Client: A cysteine sits in a loop at the site I want to bind, on the NIF system FeS cluster assembly NifU N-terminal domain-containing protein from Katanobacteria. The target sequence, possibly one domain, is MTDTLYKDEFLFHYKNQHNNKSLKIKSHVGKDVNSSCGDEISIELEVKDGIIKDVGYSSSGCIISTGAISILSDFIIGKNLDFVDKLNEDEYIKLLGIDLTFARRKCALVGFTALKNSLNKNEKK

My starting minibinder, 81 residues long, is SRRRRRRWELLEDIFEDIVDPRDFMELAELAAFLMRDDIEDEDERELYNFMREIIEREDYSEEEMERLKRLFRRIRERERN

Consultant: That cysteine is the target's Cys62, and the binder's first two helices face the surface beside it. Every structure and outcome here is computed, with no assay behind it. Each variant is compared with the template, the best design so far.

Client: What about arginine in place of both Leu11 and Asp17, with isoleucine in place of Asp23?

Consultant: The predicted effect is strongly negative. The binder's Leu11 normally meets the target's own Leu11, and Asp23 touches the target's Ile63. The variant has no reliable pose. A charge between the leucines may be costly, but that mutation isn't isolated.

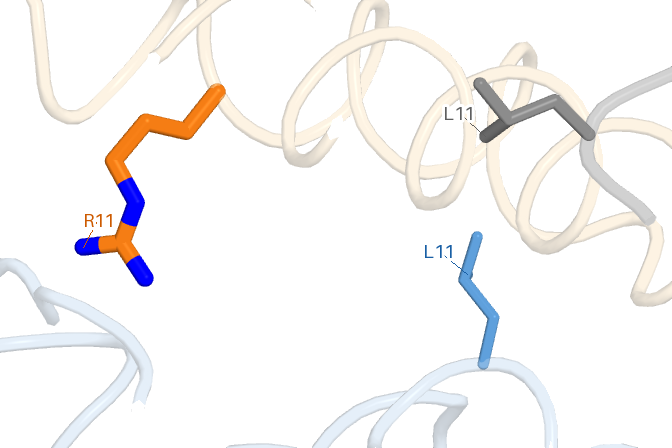
Arginine in place of binder Leu11, overlaid on the earlier pose near target Leu11, with old side chains gray, new ones orange and target residues blue. Here and below, any dashes link polar atoms that lie close in one sampled model; the text goes by what most predictions agree on, which may be fewer bonds.

Client: And tyrosine in place of Leu27, in helix 2?

Consultant: Alone, it has a strongly negative predicted effect. Leucine rests against the target's Ile63, whereas tyrosine leaves the docking uncertain. The larger ring may not fit.

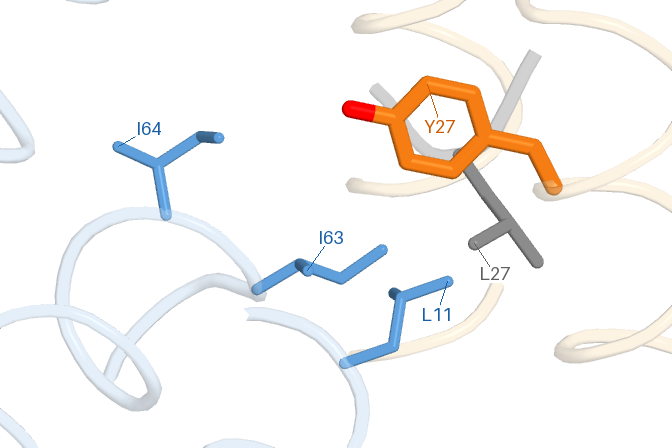
Tyrosine in place of Leu27, with target Leu11, Ile63 and Ile64.

Client: Glutamine in place of Leu34, and tyrosine in place of Arg36?

Consultant: The predicted effect is sharply negative. In the template, Leu34 contacts the target's Lys7, Asp8 and Leu11, while Arg36 pairs with its Asp99. No dependable pose remains, and losing either the nonpolar contact or the charge could explain it.

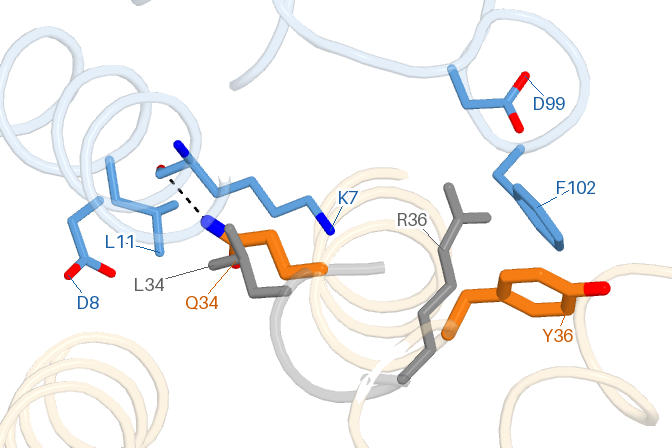
Glutamine in place of Leu34 and tyrosine in place of Arg36, with target Lys7, Asp8, Leu11 and Asp99.

Client: Lysine in place of Ile18, with valine in place of Arg36?

Consultant: This pair's predicted effect is strongly negative, with no settled pose. Ile18, in a loop, only grazes the target's Ile63, so I suspect valine's inability to form the salt bridge to Asp99.

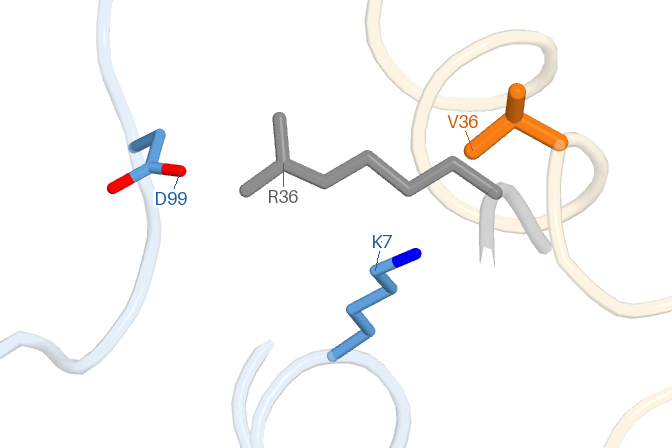
Valine in place of Arg36, with target Lys7 and Asp99.

Client: Glutamate in place of Arg22, serine in place of Asp23 and arginine in place of Met25?

Consultant: Together they have a large negative predicted effect. The originals lie by the target's Cys37, Ile63 and Arg104 respectively, the first and third only brushing it. The variant can't be placed confidently, though new charges near the target's Asp39 and Arg104 might be repelled.

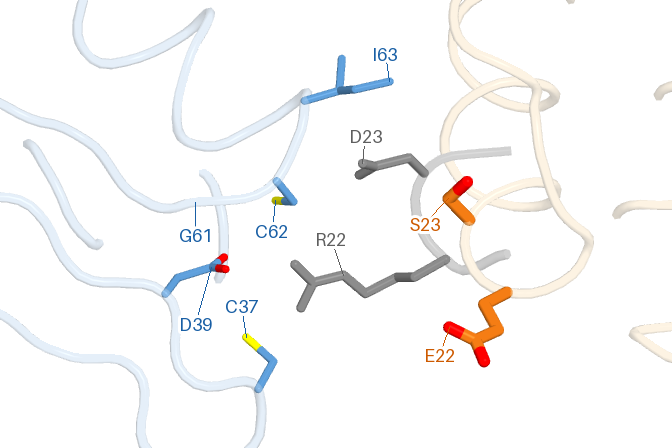
Glutamate in place of Arg22 and serine in place of Asp23, overlaid on the earlier pose near target Cys37, Asp39 and Ile63.

Client: Asparagine in place of Arg7, serine in place of Ile18 and tyrosine in place of Arg36?

Consultant: The predicted effect is heavily negative. Arg7 and Arg36 form salt bridges to the target's Asp8 and Asp99, which neutral replacements cannot do. That may be why no trustworthy pose emerges.

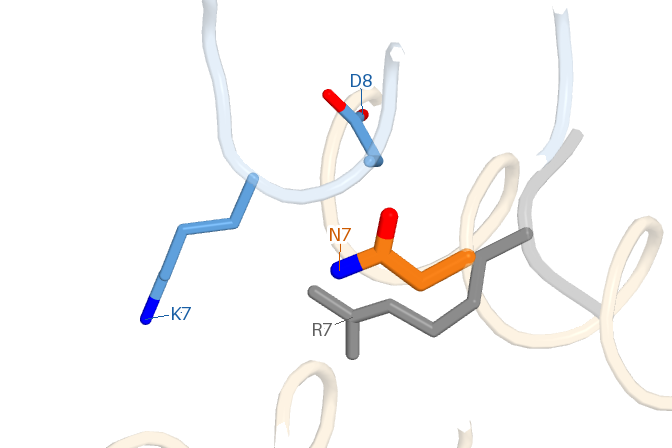
Asparagine in place of Arg7, with target Lys7 and Asp8.

Client: Histidine in place of Arg7, and tyrosine in place of Glu26?

Consultant: For these, the predicted effect is strongly negative, and the docking is unresolved. Glu26 touches the target's Cys62, pairs with Arg104 and hydrogen-bonds to the backbone of Ile63 and Ile64. A ring may not suit that spot, though Arg7's charge goes too.

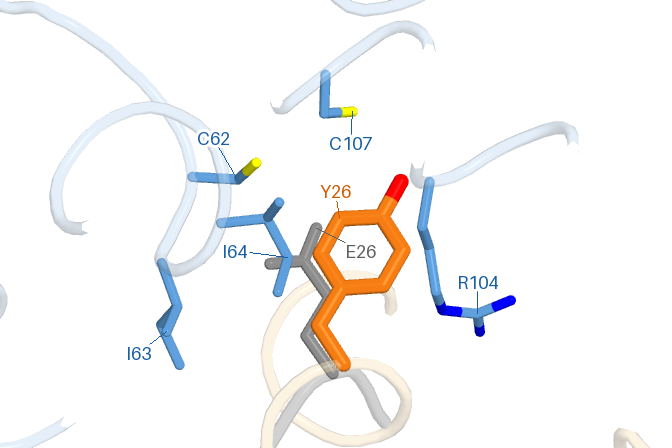
Tyrosine in place of Glu26, with target Cys62, Ile63, Ile64 and Arg104.

Client: Aspartate in place of Arg3, isoleucine in place of Arg6 and tyrosine in place of Phe33?

Consultant: The predicted effect is plainly negative. Arg3 lies against the target's Asp8, Arg6 against Phe12, and Phe33 against Lys7, Ile98 and Asp99. Without a firm pose, repulsion between the new aspartate and Asp8 is only a guess.

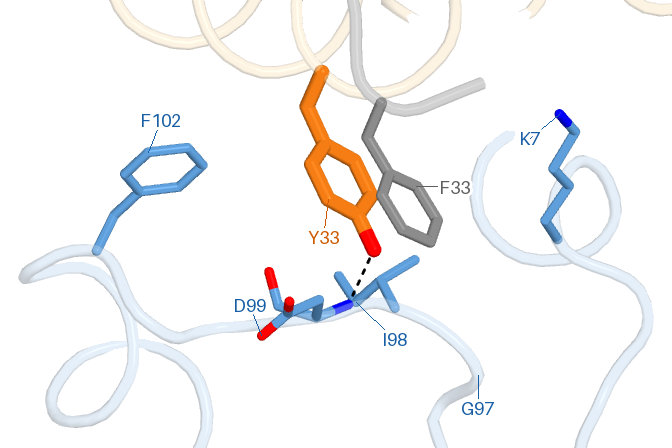
Tyrosine in place of Phe33, with target Lys7, Ile98 and Asp99.

Client: Glutamine in place of Glu26, with valine in place of Ala28?

Consultant: The predicted effect is positive, and this variant becomes the template. Glutamine gives up the salt bridge to the target's Arg104 but keeps both backbone hydrogen bonds and adds packing against Ile64. The binder's Asp23 gains a hydrogen bond to Ile63's backbone. A neutral amide may suit this partly nonpolar spot, although Val28 could help without any lasting target contact.

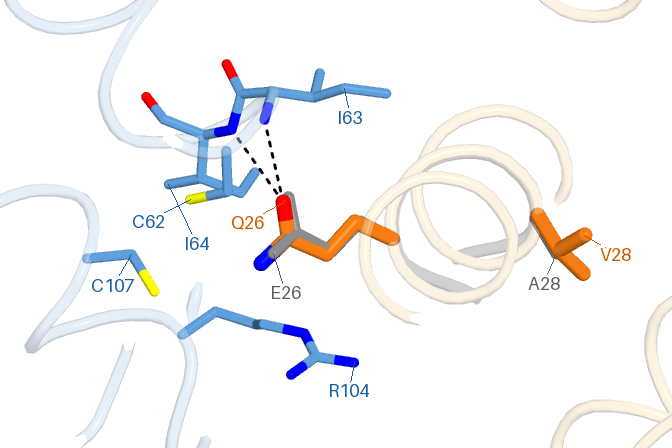
Glutamine in place of Glu26 and valine in place of Ala28, with target Cys62, Ile63, Ile64 and Arg104.

Client: Valine in place of Leu10, serine in place of Asp20 and glutamine in place of Phe33?

Consultant: All three carry forward, because the predicted effect is positive. Val10 keeps leucine's contacts with the target's Leu11, Phe12 and Lys15, and position 20 stays off the interface. Gln33 trades contact with Ile98 for a hydrogen bond to Asp99's backbone. The binder's Arg3 gains a salt bridge to Asp8, while Arg6 loses one to Glu9. No single mutation can claim the credit.

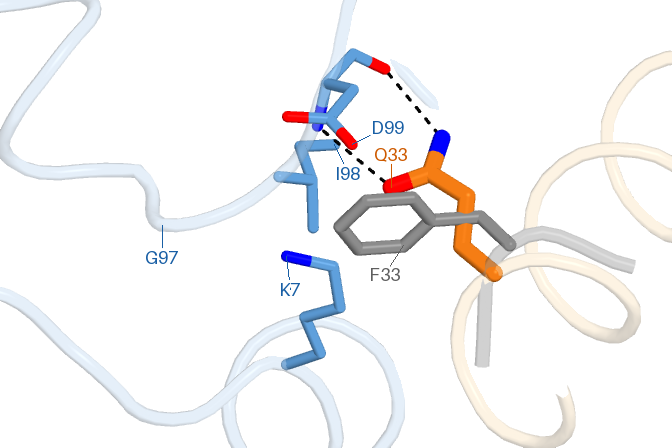
Glutamine in place of Phe33, with target Lys7, Ile98 and Asp99.

Client: Serine in place of Asp41?

Consultant: The predicted effect is neutral, so the template stays. Neither residue engages the target from this loop.

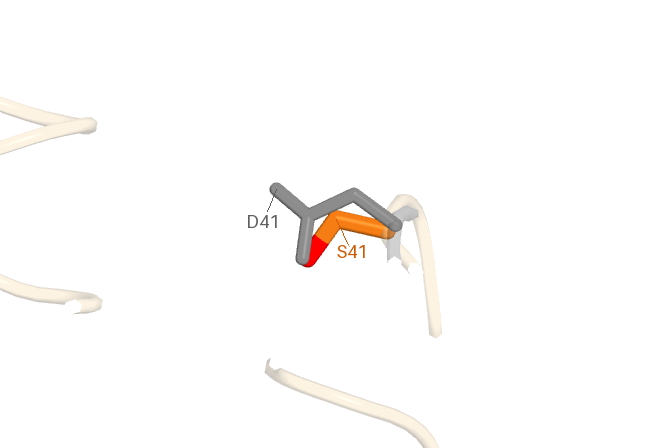
Serine in place of Asp41, with no target residue close enough to draw.

Client: Threonine in place of Arg7, and histidine in place of Gln33?

Consultant: Here the predicted effect is strongly negative. Threonine offers the target's Asp8 a hydrogen bond instead of a salt bridge. Histidine touches Ile98 but loses Lys7 and the bond to Asp99's backbone, and the binder's Val10 slips off Lys15. Both polar anchors are probably weakened.

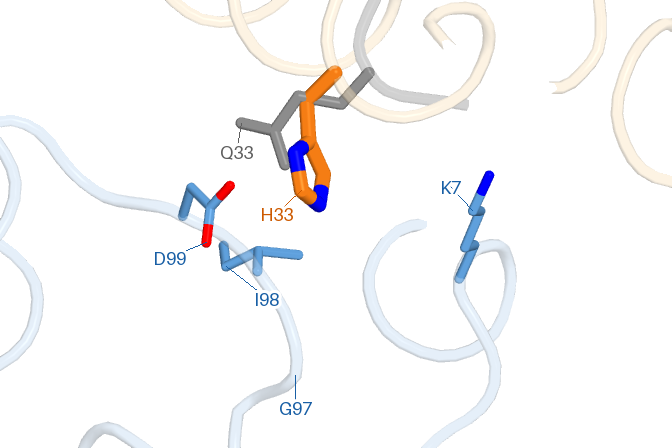
Histidine in place of Gln33, with target Lys7, Ile98 and Asp99.

Client: Asparagine in place of Arg3, with tryptophan in place of Asp13?

Consultant: The predicted effect is negative. Asparagine scarcely reaches the target's Asp8, so that salt bridge goes. Tryptophan settles against Lys15 and the binder's Ile18 against Ile63, apparently without compensating.

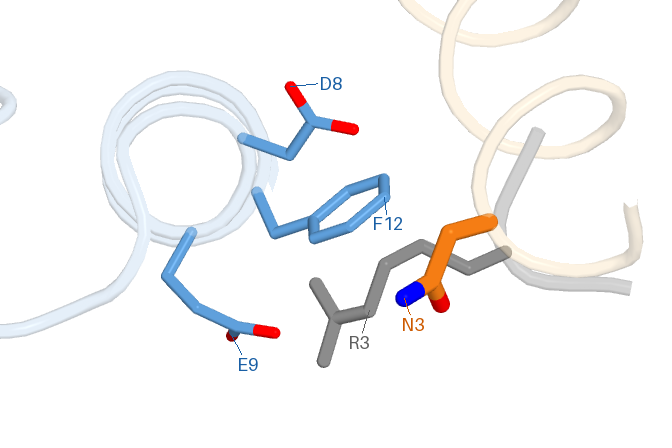
Asparagine in place of Arg3, with target Asp8, Glu9 and Phe12.

Client: Isoleucine in place of Arg3, and glutamine in place of Arg7?

Consultant: That has a negative predicted effect. Both salt bridges to the target's Asp8 vanish, with only glutamine still touching it. The binder's Asp17 now pairs with Lys15, but Val10 and Leu34 each lose a contact. Asp8 seems to prefer positively charged partners.

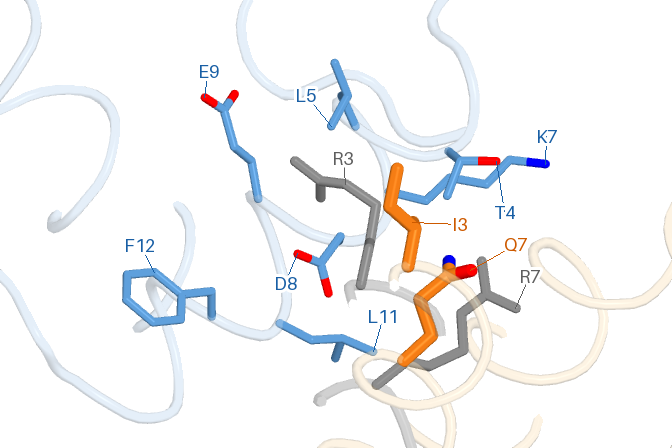
Isoleucine in place of Arg3 and glutamine in place of Arg7, with target Lys7, Asp8 and Glu9.

Client: Tyrosine in place of Leu30?

Consultant: The predicted effect is strongly negative. Tyrosine keeps leucine's contacts with the target's Phe10 and Leu11, adds Lys7 and Ile98, and hydrogen-bonds to the backbone of Lys7 and Leu11. Yet the binder's Arg7 loses its salt bridge to Asp8. The ring may wedge its neighbors out of position, so extra contacts needn't mean a better fit.

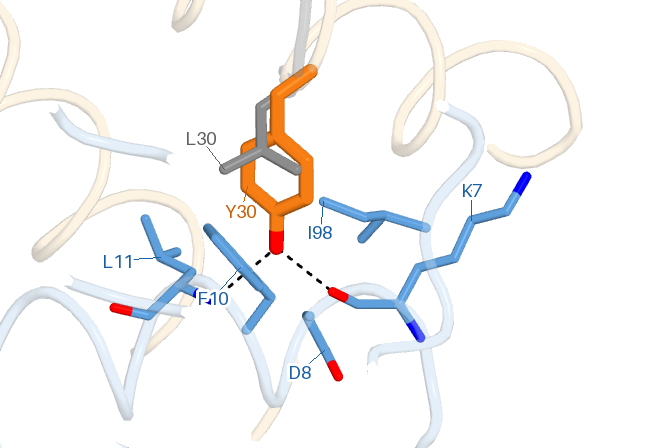
Tyrosine in place of Leu30, with target Lys7, Phe10, Leu11 and Ile98.

Client: Tyrosine in place of Leu11, asparagine in place of Leu27 and serine in place of Leu34?

Consultant: A large negative effect is predicted, with no credible pose. These leucines cover the target's Leu11, Ile63, Lys7 and Asp8, and more polar replacements probably disrupt that packing.

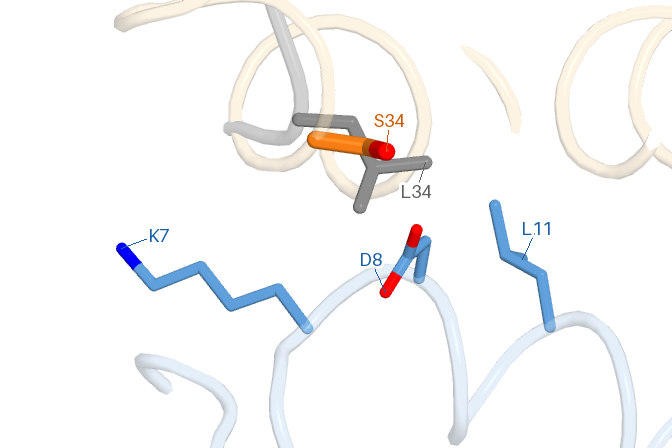
Serine in place of Leu34, with target Lys7, Asp8 and Leu11.

Client: Phenylalanine in place of Val10?

Consultant: Its predicted effect is negative. Valine touches the target's Leu11, Phe12 and Lys15, while the ring reaches only Phe12. A compact side chain seems to nestle better.

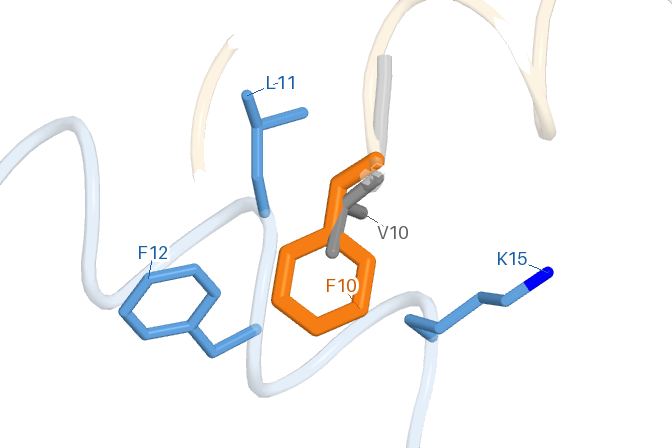
Phenylalanine in place of Val10, with target Leu11, Phe12 and Lys15.

Client: Leucine in place of Val10, lysine in place of Glu29 and methionine in place of Leu34?

Consultant: The combined predicted effect is strongly negative. Leucine loses the target's Leu11, while methionine gains it. Lysine abandons the salt bridge to Arg104 and lies against Phe102. Despite new contacts elsewhere, the binder's Arg3 leaves Asp8 and Gln26 leaves Arg104. The charge reversal is my main suspect, since leucine was tolerated at position 10 originally.

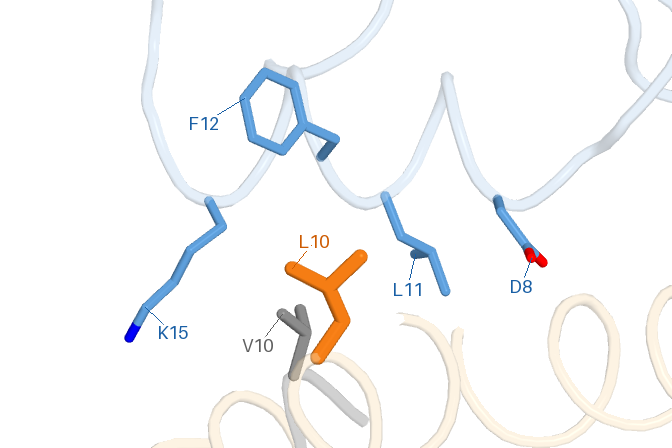
Leucine in place of Val10, with target Leu11, Phe12 and Lys15.

Client: Valine in place of Glu12, in helix 1?

Consultant: The predicted effect is positive, making this the template. Neither residue has a lasting target contact, and the binder's Leu27 even loses Ile63, so the contacts don't explain the gain.

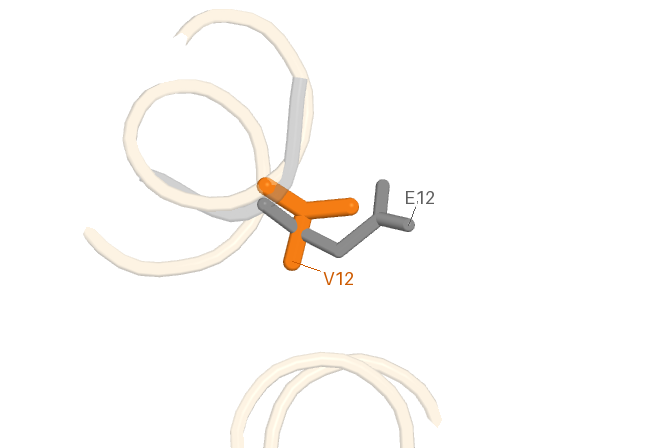
Valine in place of Glu12, with no target residue close enough to draw.

Client: Which design is best overall?

Consultant: That variant, which carries Val10, Val12, Ser20, Gln26, Val28 and Gln33. It is predicted to be far better than the start, with a confidently modelled interface. Its sequence is SRRRRRRWEVLVDIFEDIVSPRDFMQLVELAAQLMRDDIEDEDERELYNFMREIIEREDYSEEEMERLKRLFRRIRERERN

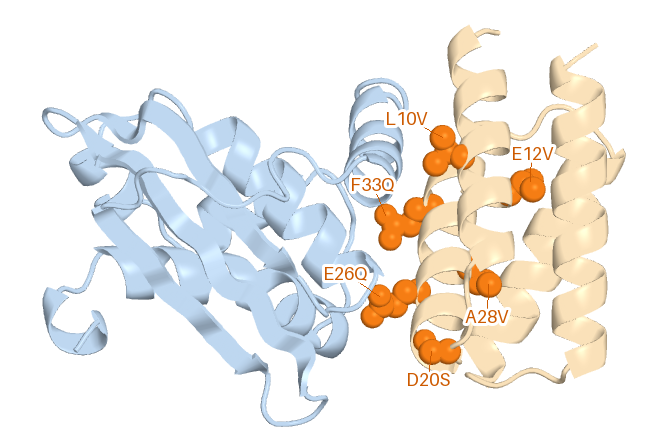
The final complex, with the target pale blue, the binder pale orange and side chains that differ from the start as orange spheres.

Client: So what does this target want?

Consultant: The predictions favor a nonpolar center ringed by matched charges. The binder's Val10, Leu11, Ile14 and Leu30 cover the patch around the target's Phe10, Leu11, Phe12 and Tyr14, with Leu34 alongside. Gln26 hydrogen-bonds to the backbone of the target's Ile63 and Ile64, and Gln33 to that of Asp99.

At the rim, they favor the binder's Arg3 and Arg7 by the target's Asp8, Arg22 by Asp39, Arg36 by Asp99, and Glu29 opposite Arg104. Those preferences are inferred from contacts and combined mutations, so they are less certain.

The clearest things to avoid, each seen in isolation, are phenylalanine at binder position 10 and tyrosine at 27 or 30. Variants that strip the arginines facing Asp8 or Asp99, or make the central leucines polar, are also predicted to do worse.